The target is the META domain-containing protein of Acinetobacter ursingii.

Target sequence: MLYQQHWVATEINGFQVESSEKTPQIQFDSSSKRFSGSDGCNQIMGSFNTTDDHLSFGQIASTKMMCPDANSLTATQYQQALAKVTSYRASSQLLVLFDQNGQTLIAFKKADT

Starting minibinder: NKLYFEPLSEKELKGFTIKDFEKLISIFYDYLDETDDEESRENIRQHLRKLRKAYEELKKEQQ

Modelled complex:
């Protein structure tokens, strides 16, 4: 369920994220073990590892576009949340990422086509 | 519309894989098509030149 899906963030650290073209997005490539997407400001990508329900992200590589302050804040919060991820749950419609204490870091919905 | 990207350092460029570079190069060509602002277009072209150079260097290292 995790792979070959485009995920659009709906919540970061318990706060709702408004849907727009600048909403953070992520997808996972199982063959390369690379994730890619947007943090709401820049394109980001990097490695990931997963076993069963565990998930971790490697170093994030990013473009450096200048963005309005609100978008830069969202992007910073999103990347900081990604760095804390240790596990996930995925269904056909929802992806939820958790920290080591089981707290929700980021929630996503499946992207509308 | 205006777009501006800060330069990527050599260390930052080393964080990308071959497939990452291919995706980024495509994305920057899309940005180039989205703006008529010449200052933005020149900034994007400068980034494309750096991305293509780093990409070709990485390809040579993996041959």
């Amino acid at each position: 369920m995790l792979y070959q899906q485009h995920w659009v963030a709906t919540e970061i650290n318990g706060f709702q994220v408004e849907s727009s073209e600048k909403t953070p997005q992520i997808q996972f490539d199982s063959s390369s073990k690379r994730f890619s997407g947007s943090d709401g400001c820049n394109q980001i990508m990097g490695s990931f590892n997963t076993t069963d329900d565990h998930l971790s992200f490697g170093q994030i590589a990013s473009t450096k576009m200048m963005c309005p302050d609100a978008n830069s804040l969202t992007a910073t919060q999103y990347q900081q949340a990604l760095a804390k991820v240790t596990s996930y749950r995925a269904s056909s419609q929802l992806l939820v990422l958790f920290d080591q204490n089981g707290q929700t870091l980021i929630a996503f919905k499946k992207a509308d086509t | 519309n205006k777009l501006y990207f800060e330069p990527l350092s050599e260390k930052e460029l080393k964080g990308f894989t071959i497939k990452d570079f291919e995706k980024l190069i495509s994305i920057f060509y899309d940005y180039l098509d989205e703006t008529d602002d010449e200052e933005s277009r020149e900034n994007i072209r400068q980034h494309l030149r750096k991305l293509r150079k780093a990409y070709e260097e990485l390809k040579k290292e993996q041959q």

All structures and outcomes here are computed predictions, untested by experiment.

## Mutant 1: E12Q

Binder E12 forms a salt bridge with target K64. What happens when E12Q removes its charge?

Result: The mutant scores far below the starting design, which remains the reference. No reliable pose emerges. Glutamine is close to glutamate in size, so the charge probably matters.

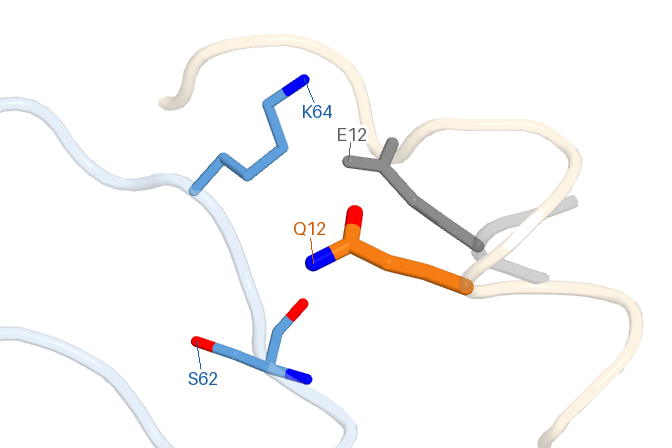
E12Q laid onto the reference pose, with the old side chain gray, the new one orange, and target S62 and K64 blue. Only one of the repeated predictions is pictured each time, with dashes for its possible hydrogen bonds; the description keeps to bonds found in a majority of the models.

## Mutant 2: L8Y

Binder loop residue L8 rests against target K64. How does tyrosine fare there?

Result: L8Y scores far above the reference and replaces it. Y8 keeps the K64 contact and hydrogen-bonds to the target's S62 backbone, which likely anchors the loop.

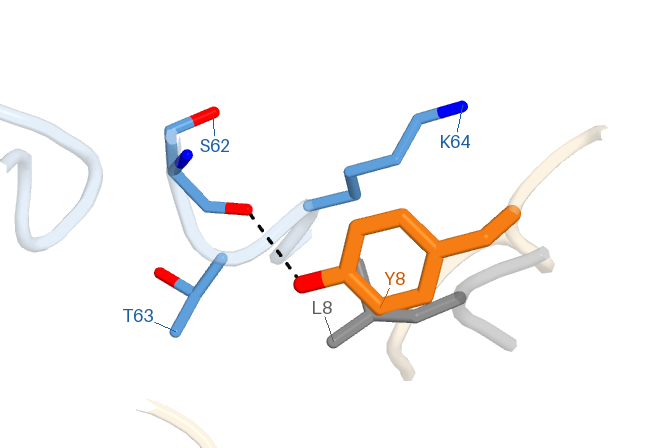
L8Y beside target S62, T63 and K64.

## Mutant 3: D20Q

On the binder's second helix, D20 forms a salt bridge with target R34 and touches A61. What does neutral glutamine do?

Result: D20Q scores far below the reference. Q20 hydrogen-bonds to the target backbone at M45 and Q59, apparently a poor exchange for the charge pair.

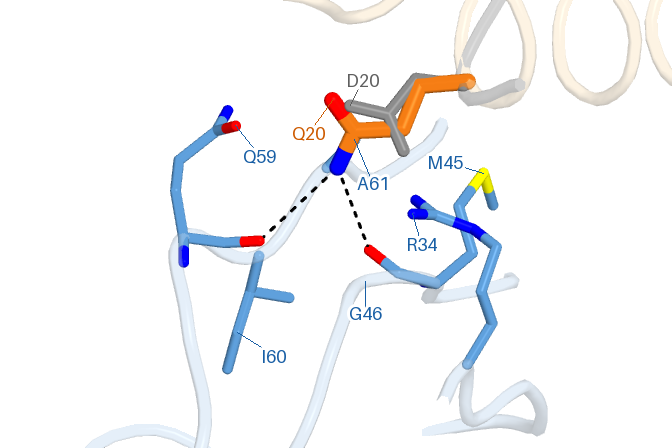
D20Q with target R34, M45, Q59 and A61.

## Mutant 4: Y4I, E12D, I27N

Binder strand residue Y4 pairs backbones with target M66 and leans against it, E12 meets target K64, and I27 touches target Q43. What follows from editing all three?

Result: The combination scores below the reference. The backbone bond and salt bridge survive, but I4 loses the M66 packing, and polar N27 meets target Q43 and T63. No single edit can be blamed.

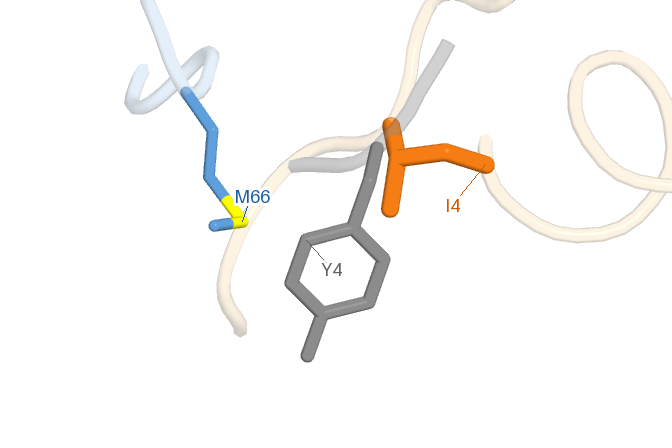
Y4I beside target M66.

## Mutant 5: E6M, K19Q

Binder E6 pairs backbones with target K64 and touches M66, while binder K19 lies against target R34. Does neutralizing both matter?

Result: The mutant scores about level with the reference and is set aside. The contacts persist, suggesting that neither charge is essential.

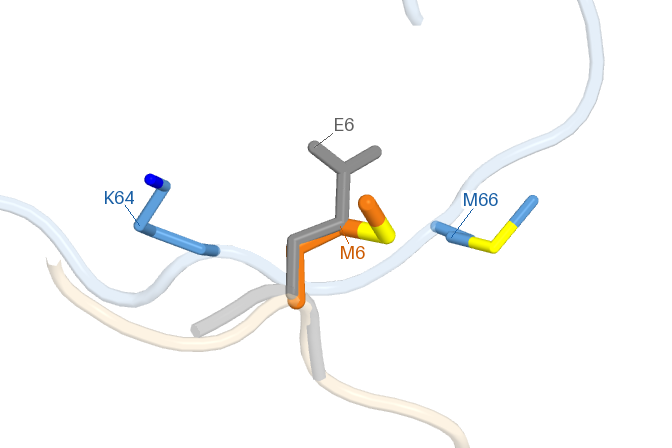
E6M with target K64 and M66.

## Mutant 6: Y8E

Binder Y8 bonds to the target's S62 backbone and lies along K64. How does an acid fare near that lysine?

Result: Y8E scores far below the reference and cannot be placed with confidence. A negative charge seems no substitute for the ring and its hydroxyl.

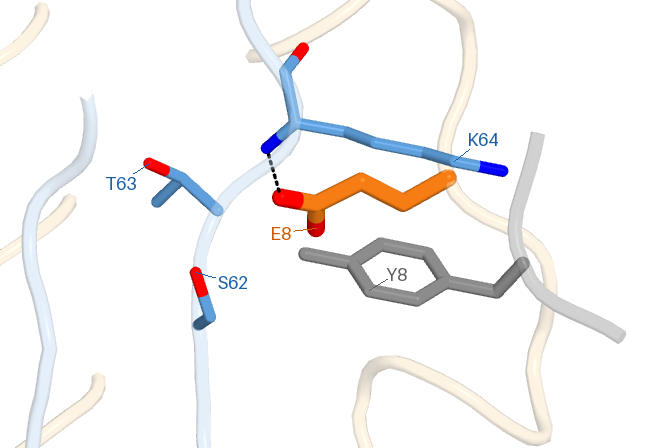
Y8E with target S62, T63 and K64.

## Mutant 7: Y4T, G15A

Binder Y4 meets target M66, while G15, in the first helix, has no lasting target contact. What do threonine and alanine bring?

Result: Scoring above the reference, this pair takes its place. T4 keeps the backbone bond, and A15 grazes target Q59. Threonine suits strands and alanine suits helices, so either may steady the binder's fold.

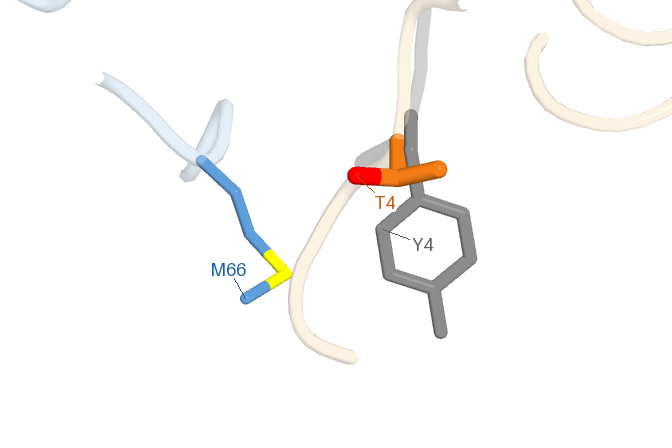
Y4T beside target M66.

## Mutant 8: A15L, K19A, D20M

Binder A15 grazes target Q59, while K19 touches target R34 and D20 pairs with its charge. What if leucine, alanine and methionine take their places?

Result: The mutant scores far below the reference. L15's backbone bonds to target Q59, A19 still touches R34, and M20 meets target Q59 and A61. The missing salt bridge is a likely contributor.

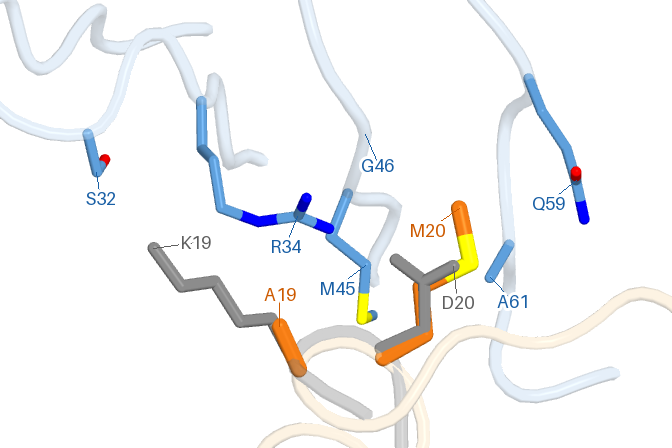
D20M and K19A with target R34, Q59 and A61.

## Mutant 9: F16L, K23F

Binder loop residue F16 touches target A61, and helical K23 touches target M45. What comes of removing one ring and adding another?

Result: Together they score below the reference. L16 still meets A61, and F23 reaches target S36 and M45. Binder L3 and E12 lose some packing, but the contacts offer no clear cause.

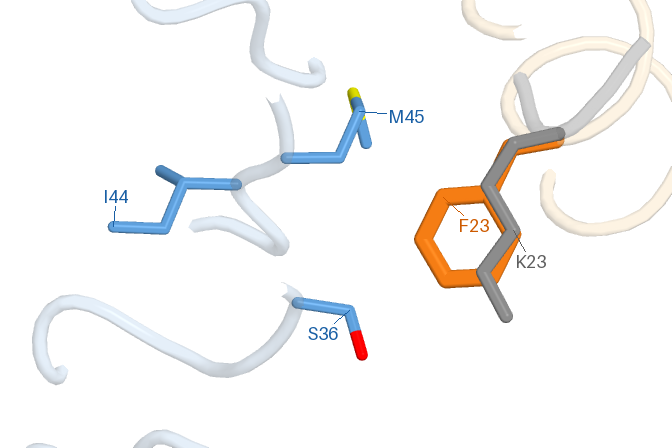
K23F with target S36, I44 and M45.

## Mutant 10: T4Y, Y8L

Binder T4 and Y8 bond to the target backbone at M66 and S62, respectively. What if both revert to their starting residues?

Result: This version scores far below the reference. Y4 regains its packing against M66, but L8 cannot make the S62 bond, probably the larger effect given mutant 2.

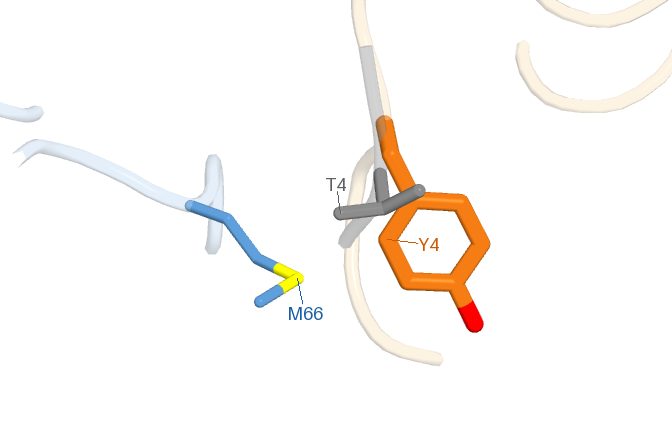
T4Y beside target M66.

## Mutant 11: K19P, D20Q, F28Y

Along the binder's second helix, K19 and D20 meet target R34, and F28 rests on target T63. How do these edits fare together?

Result: The trio scores above the reference and is carried forward. Y28 adds a hydrogen bond to the target's K64 backbone. P19 still touches R34 and may stiffen the start of the helix. Q20 trades the salt bridge for bonds to target M45 and Q59. Since D20Q alone was costly, the gain plausibly comes from one or both other edits.

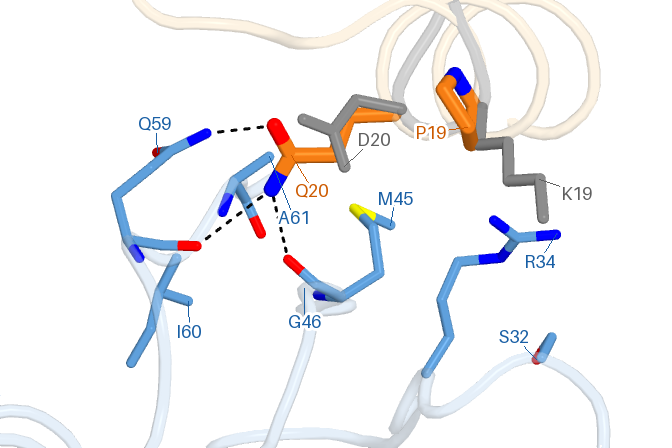
D20Q and K19P with target R34, M45 and Q59.

## Mutant 12: E6Q, L24I, Y28W

Binder E6 lies along target K64 and M66, L24 covers target M45, S62 and T63, and Y28 bonds to the K64 backbone. What do chemically related replacements do?

Result: They score far below the reference. W28 loses the bond, I24 loses M45, and Q6 keeps its backbone bond but not its packing against K64. Shape may matter closely here, though the effects cannot be separated.

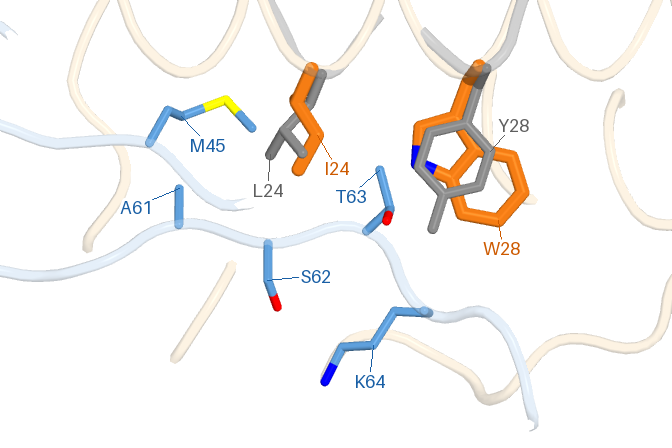
L24I and Y28W with target M45, S62, T63 and K64.

## Mutant 13: Q20W, L24V

Binder Q20 hydrogen-bonds to target M45 and Q59, and L24 covers target M45, S62 and T63. What if the first grows and the second shrinks?

Result: The pair scores far below the reference. W20 spreads over target I44, M45, A61 and S62 without those bonds, while V24 only brushes T63. Bulk at one site apparently cannot offset these losses.

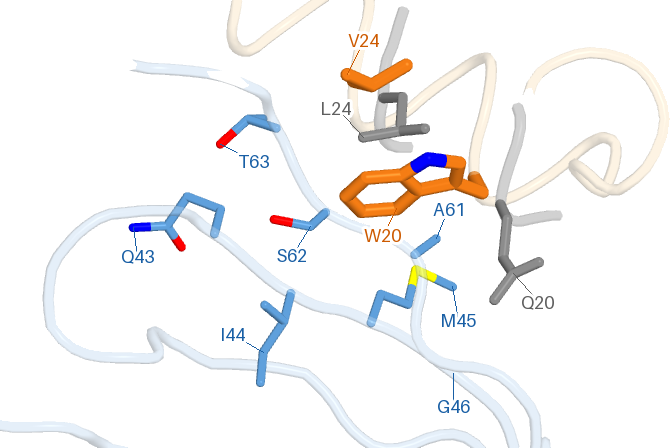
Q20W and L24V with target I44, M45, A61, S62 and T63.

## Mutant 14: F5Y, Q20I

Binder strand residue F5 sits against target K64 and M65, and Q20 bonds to target M45 and Q59. What does adding a hydroxyl and removing an amide do?

Result: The mutant scores far below the reference. Y5 scarcely reaches K64, and I20 touches target M45 and A61 without hydrogen bonds. Either loss could be responsible.

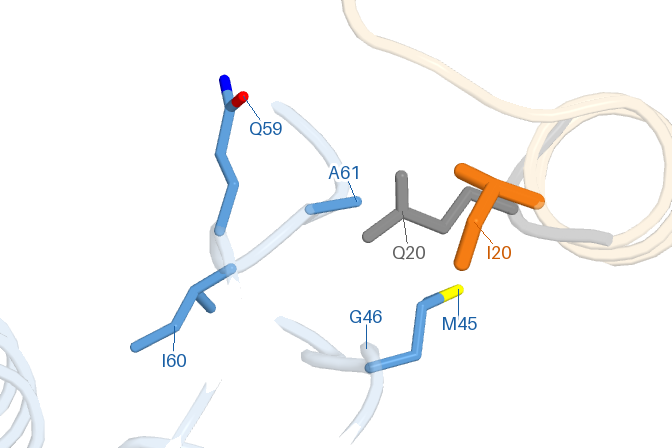
Q20I with target M45, Q59 and A61.

## Mutant 15: Q20D, N43Q

Binder Q20 bonds to target M45 and Q59, while binder N43, in the third helix, has no lasting target contact. How do aspartate and glutamine compare?

Result: This pair scores above the reference and succeeds it. D20 restores the salt bridge to target R34, and binder Q43 makes no stable contact. The charge pair is the likelier cause, in keeping with mutant 3.

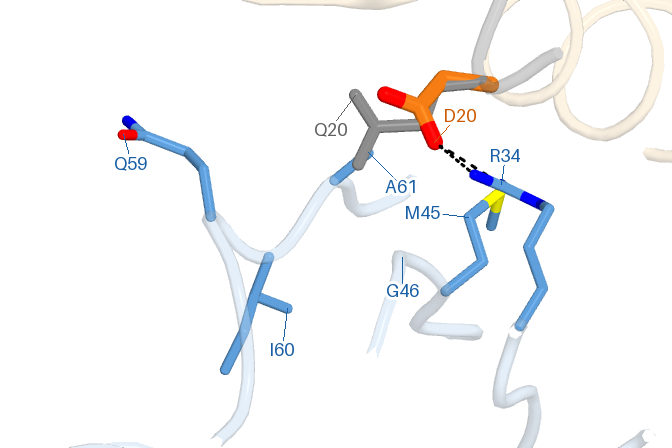
Q20D with target R34, M45, Q59 and A61.

## Mutant 16: D20P

Binder D20 pairs with target R34 and touches A61. What does proline do there?

Result: D20P scores below the reference. P20 touches both residues but carries no charge, again suggesting that the salt bridge matters.

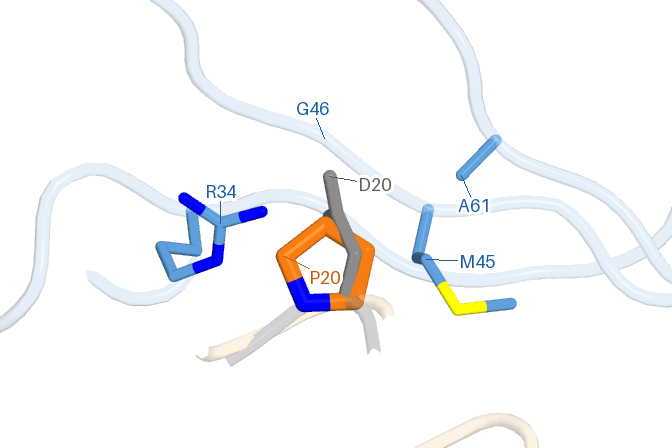
D20P with target R34 and A61.

## What the target wants

The best design is mutant 15, which scores far above the start and carries Y4T, L8Y, G15A, K19P, F28Y and N43Q.

Final sequence: NKLTFEPYSEKELKAFTIPDFEKLISIYYDYLDETDDEESREQIRQHLRKLRKAYEELKKEQQ

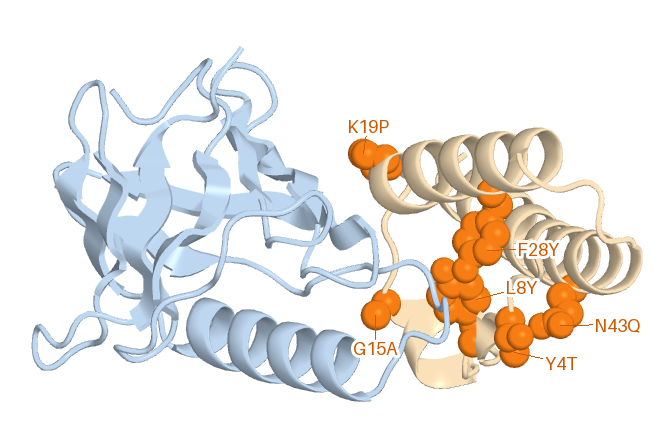
The final complex, with the target pale blue, the binder pale orange, and side chains changed from the start as orange spheres.

The predictions favor a binder strand that pairs with the target backbone at M66 and K64 through positions 4 and 6. Those bonds survive several side-chain changes, and between them binder F5 rests against target K64 and M65.

They also favor two acids: binder E12 facing target K64, and binder D20 facing target R34. Tyrosines at binder positions 8 and 28 combine packing with hydrogen bonds to the target backbone, though only position 8 is tested alone. Binder L24 supplies a nonpolar surface across target M45, S62 and T63.

For predicted binding, avoid neutralizing either acid or replacing Y8 with leucine or glutamate. On the weaker evidence of combined edits, also avoid tyrosine at binder position 5, valine or isoleucine at 24, and tryptophan at 28.